# Fitting a minibinder to a translational machinery protein from Noviherbaspirillum

How do you cover a greasy patch that has charges scattered around it? This site on a Noviherbaspirillum translational machinery protein offers a helix bearing phenylalanine, leucine and valine alongside arginine and lysine, with isoleucines on a nearby loop. A binder has to shield the hydrocarbon from water without stranding the charged groups.

Target sequence: MPSNQVVVWIDYDQACVSRFDSARVKTETIKTYAPAAGASKTVRSIIAPDTARYFDDIARSISDADGILIVGPGFERLELLVHLRKGYPDVADRILALETVDDPSEEAMVPWAKKHFSDSPLPA

Starting binder sequence: SEIKKLLKLLRRFIDKIDDLSKKEFKSLIKRLRKFAATYPFSDDFEKVVDKLSDKVKNMDSDDYTEDDLKEILILFEIFAVFLEMLIKKQQ

In silico complex, binder last:
Amino acid sequence: MPSNQVVVWIDYDQACVSRFDSARVKTETIKTYAPAAGASKTVRSIIAPDTARYFDDIARSISDADGILIVGPGFERLELLVHLRKGYPDVADRILALETVDDPSEEAMVPWAKKHFSDSPLPA
Amino acid sequence: SEIKKLLKLLRRFIDKIDDLSKKEFKSLIKRLRKFAATYPFSDDFEKVVDKLSDKVKNMDSDDYTEDDLKEILILFEIFAVFLEMLIKKQQ
């Protein structure tokens, strides 16, 4: 049944979105934006506008995932979680866990995917 | 439940954040740390409490900036989302 499981590795500069679909893994990279001057507050955002655009791009990339794991070395994992809860609650409901992972490599994601996506076959 | 009561308290502090004193921030943070100590949690709970504690400790008594409040607000929101996730897992 689960066929589209995603691990998002995120830091301040980029996000590596790895899709585990049966025996396949496909990874794409989403880059952050340059800071925008003079940004105003909105009801939806307590985060700088360029960071919000970056998080919105990530949210759209993972919008069709059945299960989501957010990993990374820093606080951006937690800020992304808050952003998704506020603006994309349906996506946020599919987040299974957050973990601290320093290594962005696909190889580093596999053990965490196995641990949290127990019903998915993973590549050898 | 204790988690729901803490979340409700935290949401009230978020709603009135502009009106809170340093003493009130310290009181809430002490309660958040007590929760984190008595409940098995990930390193993320501790990281959030540590950042909150450091931020409030380094503020002047009642002379804090809007940027100080934004950082505290983000940290409160993170903790609130963690509590929401725990409530969901108890189902």

The 91-residue binder faces the site with its third and fourth helices. Each trial alters the current lead, initially the starting design, and is compared with it. Every structure and outcome here is computed, and none is measured.

## Trial 1: D44E

Q: Would swapping D to E at position 44 strengthen the binder's grip?

A: No, the predicted grip is far weaker. In helix 3, the binder's D44 forms a salt bridge with target R77 and rests against target L78. Glutamate keeps the bridge but loses L78, and the binder shifts. The extra methylene may spoil the spacing.

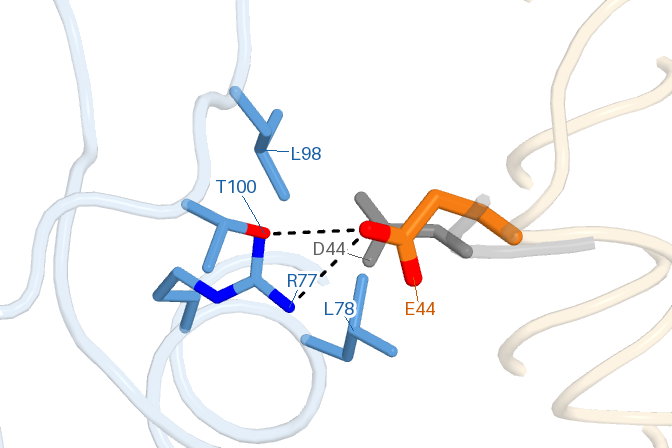
D to E at position 44 near target R77 and L78, with the old side chain gray, the new one orange and target residues blue. Here and below, any dashes link polar atoms that lie close in one sampled model; only those that persist from model to model count as bonds in the text.

## Trial 2: K47T, K70Y and I74V

Q: Should K to T at position 47, K to Y at 70 and I to V at 74 be avoided?

A: As a set, yes: predicted binding drops. In helix 3, threonine removes K47's positive charge from beside target R77, but also its hydrogen bond to target T100. In helix 4, Y70 only grazes target I47, while V74 still meets target I46. No single swap can be blamed.

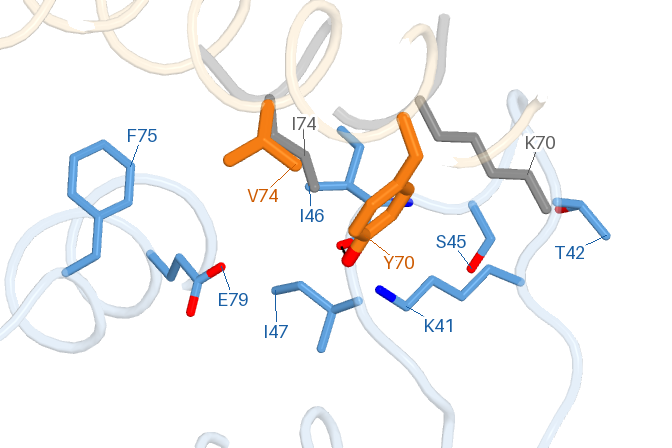
I to V at position 74 and K to Y at 70, with target I46 and I47.

## Trial 3: D54K, D60P and V81G

Q: With D to K at position 54, D to P at 60 and V to G at 81, does the binder gain or lose affinity?

A: Neither; predicted affinity is conserved, and the lead stays. Binder positions 54 and 60 make no lasting target contact. Glycine gives up most of V81's hold on target L81, V82 and R85. New contacts may compensate: binder D18 pairs with target R44, binder E84 leans on target R85, and binder M85 reaches target L98.

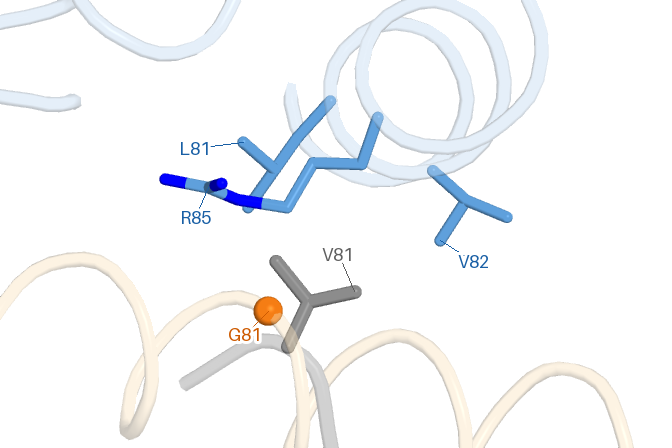
V to G at position 81, with target L81, V82 and R85.

## Trial 4: M85V

Q: Would M to V at position 85 tighten the grip?

A: No, it weakens in the model. The binder's M85, late in helix 4, lies against target L81, which the shorter valine only brushes. Binder I78 also loses target F75. Methionine's reach appears useful.

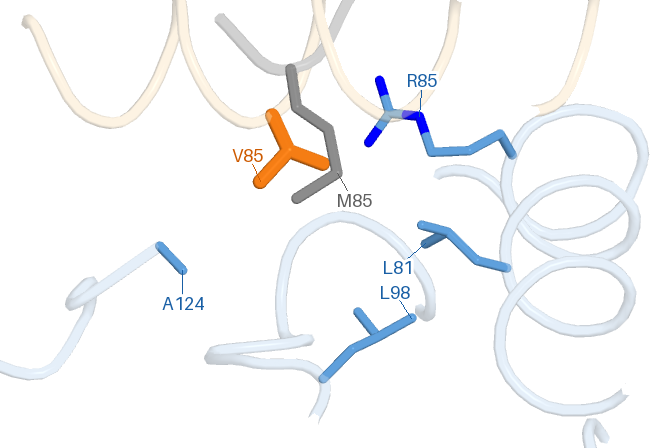
M to V at position 85, with target L81 and L98.

## Trial 5: K47F, E77I and I78L

Q: Should K to F at position 47, E to I at 77 and I to L at 78 be avoided?

A: Together, yes: the prediction is far worse, and the binder cannot be placed reliably. The swaps remove K47's hydrogen bond to target T100 and E77's salt bridge to target K86, and reshape the side chain touching target F75, L78 and V82. Any of these could matter.

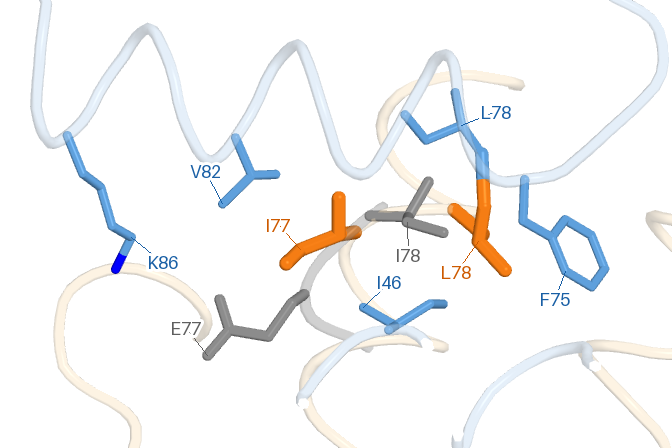
I to L at position 78 and E to I at 77, with target F75, L78, V82 and K86.

## Trial 6: R11E, L73T and F82L

Q: Does R to E at position 11, with L to T at 73 and F to L at 82, gain or lose affinity?

A: It gains predicted affinity, and all three swaps enter the current lead. Binder position 11, in helix 1, stays off the interface. In helix 4, T73 gives up leucine's contact with target I46, and L82 keeps target L78 but not target L81. Binder M85 picks up target L98, while binder E77 loses target V82. Smaller side chains may let the helix settle better, but the contacts neither explain the gain nor single out a swap.

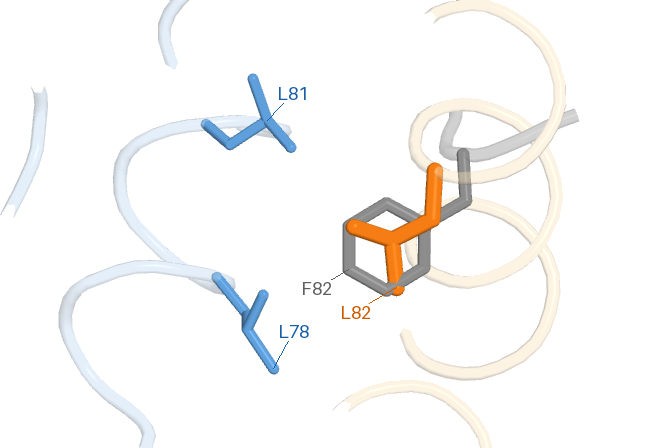
F to L at position 82, with target L78 and L81.

## Trial 7: L75V

Q: Would L to V at position 75 strengthen the grip?

A: Yes, predicted binding strengthens, and V75 joins the current lead. The binder's L75, in helix 4, presses against target F75, whereas valine only skims that ring and target I46. Other contacts appear: binder K47 hydrogen-bonds to target T100, binder E71 meets target I47, and binder L82 reaches target L81. Trimming one side chain plausibly lets its neighbours close in.

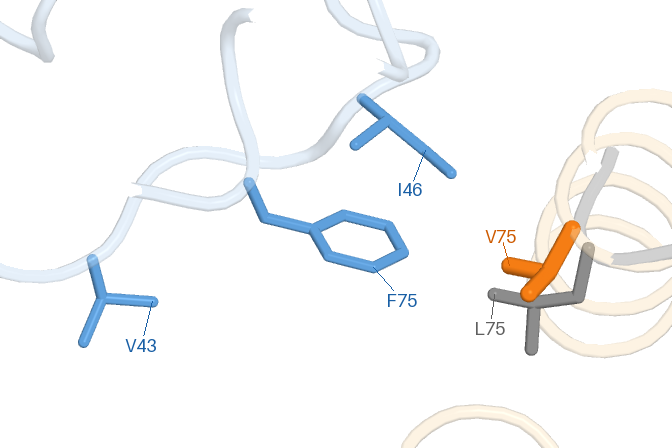
L to V at position 75, with target I46 and F75.

## Trial 8: V48Q

Q: Should V to Q at position 48 be avoided?

A: Yes, the computed result is far worse, with no trustworthy binding arrangement. The binder's V48, in helix 3, sits against target F75. A longer, polar amide probably suits that aromatic surface poorly.

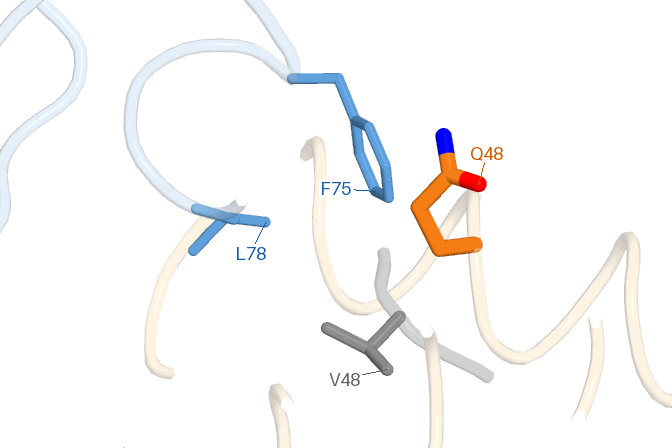
V to Q at position 48, with target F75 and L78.

## Trial 9: I74Y

Q: Does I to Y at position 74 gain or lose affinity?

A: It loses predicted affinity. Tyrosine keeps isoleucine's contact with target I46, adds target E79 and V82, and hydrogen-bonds to the E79 backbone. Binder K89 also bonds to the backbone of target L96. However, binder E71 loses target I47 and binder L82 loses target L81, so the ring may disturb the fit along helix 4.

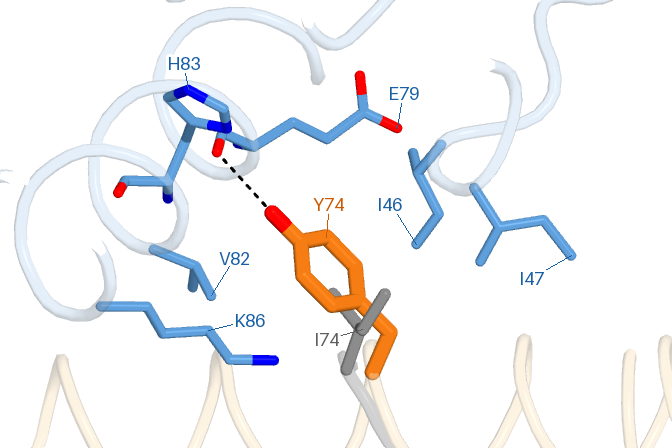
I to Y at position 74, with target I46, E79 and V82.

## Trial 10: K51A

Q: Would K to A at position 51 improve the grip?

A: No, the modelled grip weakens. Both side chains touch target F75 from helix 3, so the contacts alone don't explain it. Lysine's long hydrocarbon stem may cover more of the ring than a methyl group can.

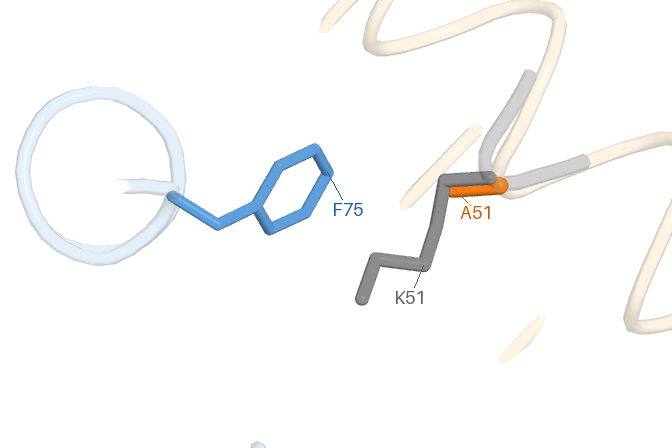
K to A at position 51, with target F75.

## Trial 11: E71V, I72L and E84D

Q: Should E to V at position 71, I to L at 72 and E to D at 84 be avoided?

A: In combination, yes: they fare far worse in the prediction, which finds no dependable placement. In the lead, binder E71 hydrogen-bonds to target S45 and lies against target I46 and I47, binder E84 pairs with target R85, and binder I72 has no stable contact. Valine cannot make that hydrogen bond and aspartate has less reach, but their effects are inseparable here.

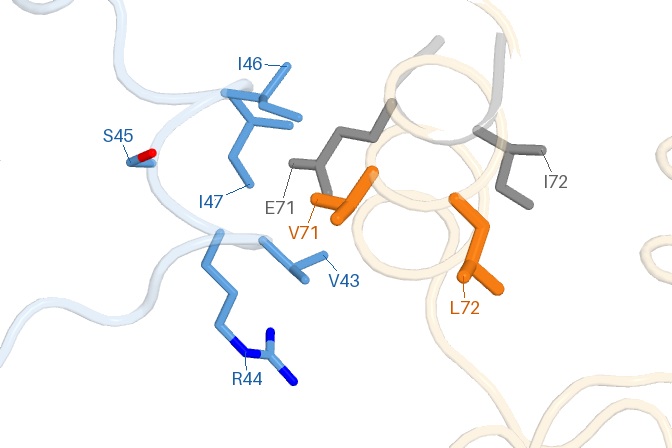
E to V at position 71 and I to L at 72, with target S45, I46 and I47.

## Trial 12: M85I

Q: Does M to I at position 85 gain or lose affinity?

A: It loses affinity in the model. The binder's M85 now reaches target L81, I95 and L98. Isoleucine only grazes L81 and L98, and binder L82 loses target L81. Like valine, it branches near the backbone, which suggests this pocket prefers a long, flexible chain.

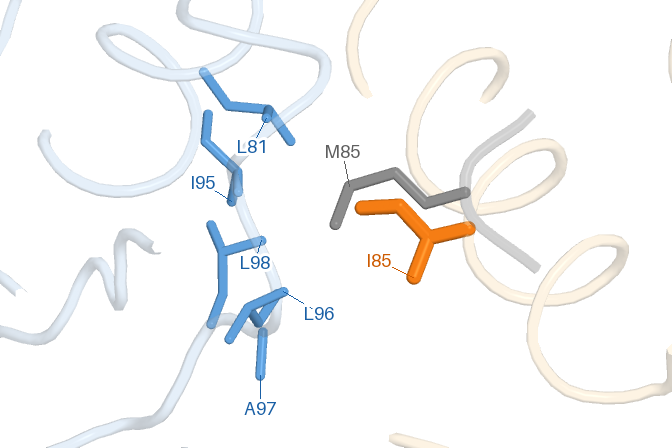
M to I at position 85, with target L81, I95 and L98.

## Trial 13: V48T

Q: Would V to T at position 48 strengthen the grip?

A: No, predicted binding is far weaker. Threonine trades one of valine's methyls for a hydroxyl and only skims target F75 and L78. Binder E77 gains target V82, but binder E71 loses target I46 and binder L82 loses target L81. Since the shape changes so little, polarity is the likely problem, as with glutamine.

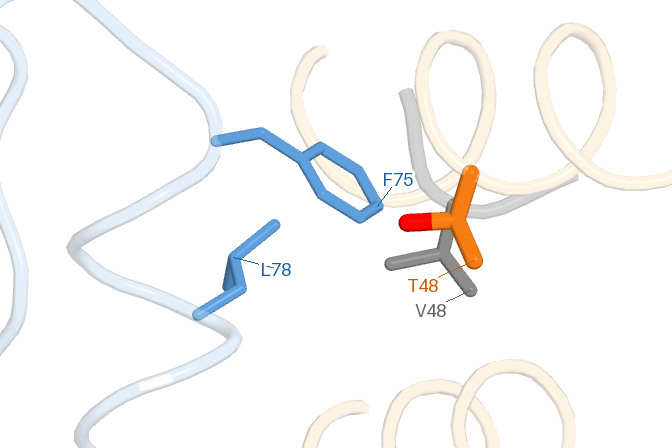
V to T at position 48, with target F75 and L78.

## Trial 14: E71L

Q: Should E to L at position 71 be avoided?

A: Yes, predicted binding drops sharply. Leucine keeps target I47 but loses target I46 and the hydrogen bond to target S45. Binder I74 gains target I47, while binder D67 loses it and binder L82 loses target L81. Even beside two isoleucines, glutamate's polar tip seems to anchor this end of helix 4.

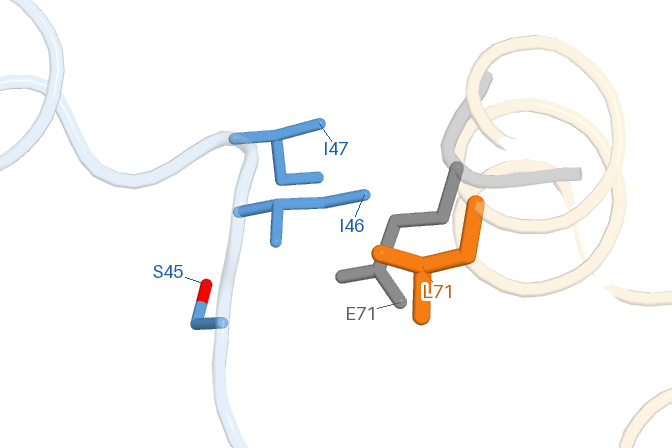
E to L at position 71, with target S45, I46 and I47.

## Trial 15: D44E

Q: In the current lead, does D to E at position 44 gain or lose affinity?

A: It loses predicted affinity, though less severely than in the starting design. This time glutamate keeps both the salt bridge to target R77 and the contact with target L78. The contacts don't explain the loss, but both trials favor the shorter acid.

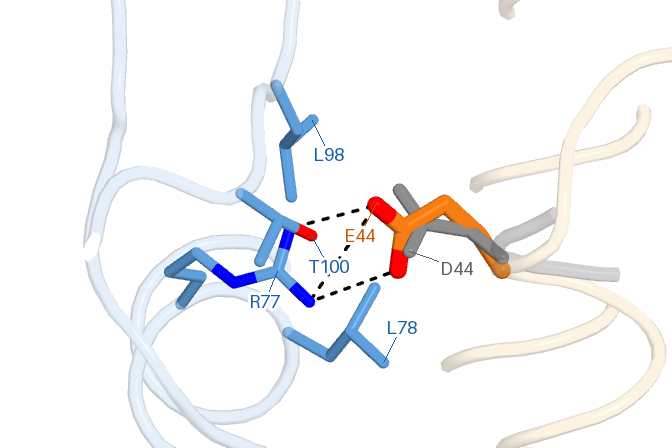
D to E at position 44, with target R77 and L78.

## Trial 16: I78Y

Q: Would I to Y at position 78 tighten the grip?

A: No, the computed grip is far weaker. The binder's I78 nestles among target F75, L78 and V82. Tyrosine keeps only L78, reaching instead to target L81 and L98, and the binder shifts. Binder D44 leaves target L78 for E99 and T100, and binder K47 loses its hydrogen bond to target T100. The ring is probably too large for this central spot.

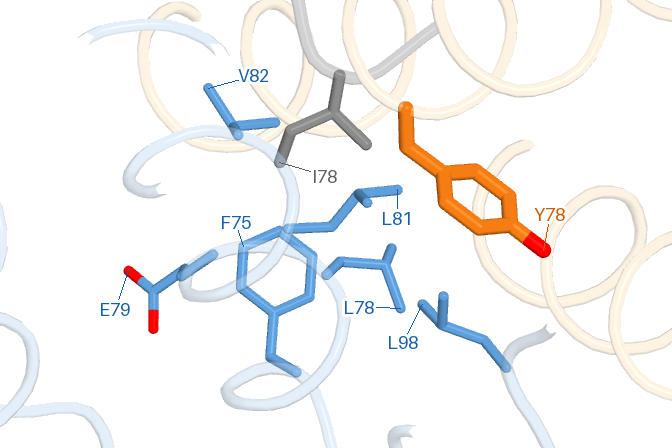
I to Y at position 78, with target F75, L78, L81, V82 and L98.

## Trial 17: K88R

Q: Should K to R at position 88 be avoided?

A: Not necessarily; it is neutral in the prediction, and the lead keeps lysine. Near the end of helix 4, the binder's K88 hydrogen-bonds to the backbone of target D93. Arginine instead forms a salt bridge with D93 and bonds to the backbone of target I95. At this edge, the two arrangements seem interchangeable.

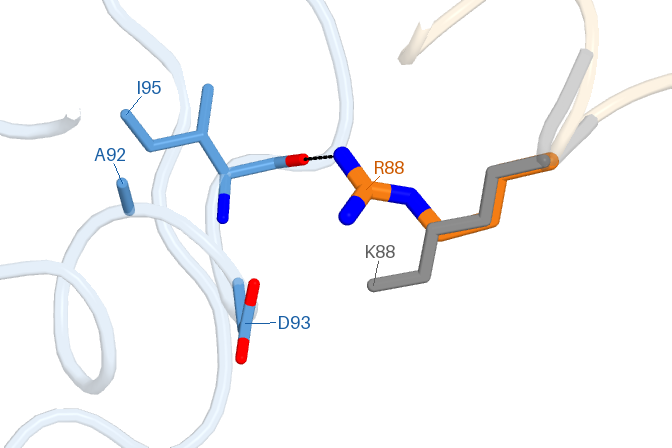
K to R at position 88, with target D93 and I95.

## Trial 18: K70A, A80V and K88R

Q: Does K to A at position 70, with A to V at 80 and K to R at 88, gain or lose affinity?

A: It loses predicted affinity. Binder A70 still touches target I47, position 80 stays off the interface, and R88 only brushes target A92, D93 and I95. Binder E71 loses target I46 and I47, and binder L82 loses target L81. Arginine alone was neutral, so suspicion falls on the other swaps or the combination.

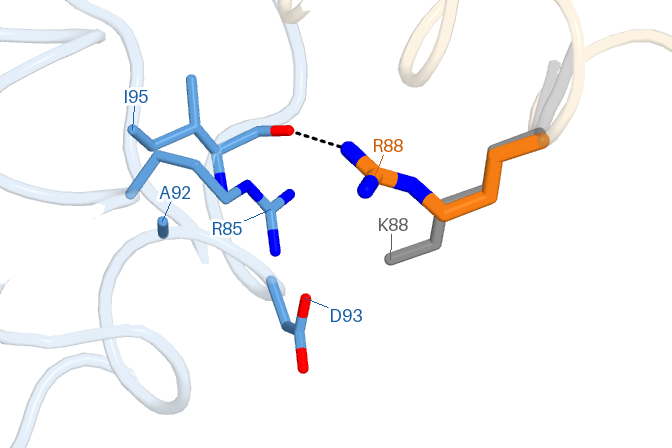
K to R at position 88, with target A92, D93 and I95.

## The resulting design

The best design is the lead from trial 7, carrying R to E at position 11, L to T at 73, L to V at 75 and F to L at 82. Its predicted binding is far better than the starting design's, and its interface is modelled with confidence.

Final binder sequence: SEIKKLLKLLERFIDKIDDLSKKEFKSLIKRLRKFAATYPFSDDFEKVVDKLSDKVKNMDSDDYTEDDLKEITIVFEIFAVLLEMLIKKQQ

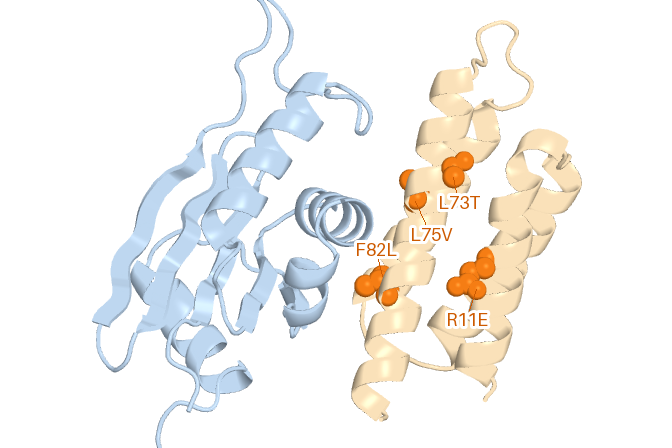
The whole final complex, with the target pale blue, the binder pale orange and side chains that differ from the start as orange spheres.

## What this target wants

The predictions favor compact hydrophobic side chains over the target's F75, L78, L81 and V82. On the binder, that means valine at 48, isoleucine at 78 and a modest valine at 75, with L82 alongside, though its contribution was never isolated. Binder I74 covers the target loop at I46. Length is favored in two places: binder K51 against target F75, and binder M85 reaching target L81, I95 and L98.

Around that core, the predictions favor a short acid at binder position 44 for target R77, and glutamate at 71 for the target's S45 to I47 loop. Binder E77 and E84 pair with target K86 and R85, and binder K47 bonds to target T100, although these were only changed in groups. Position 88 accepts lysine or arginine.

The predictions argue against polar side chains at 48, tyrosine at 74 or 78, valine or isoleucine at 85, alanine at 51, leucine at 71 and glutamate at 44. They favor an even fit across both helices over extra contacts made by one bulky residue.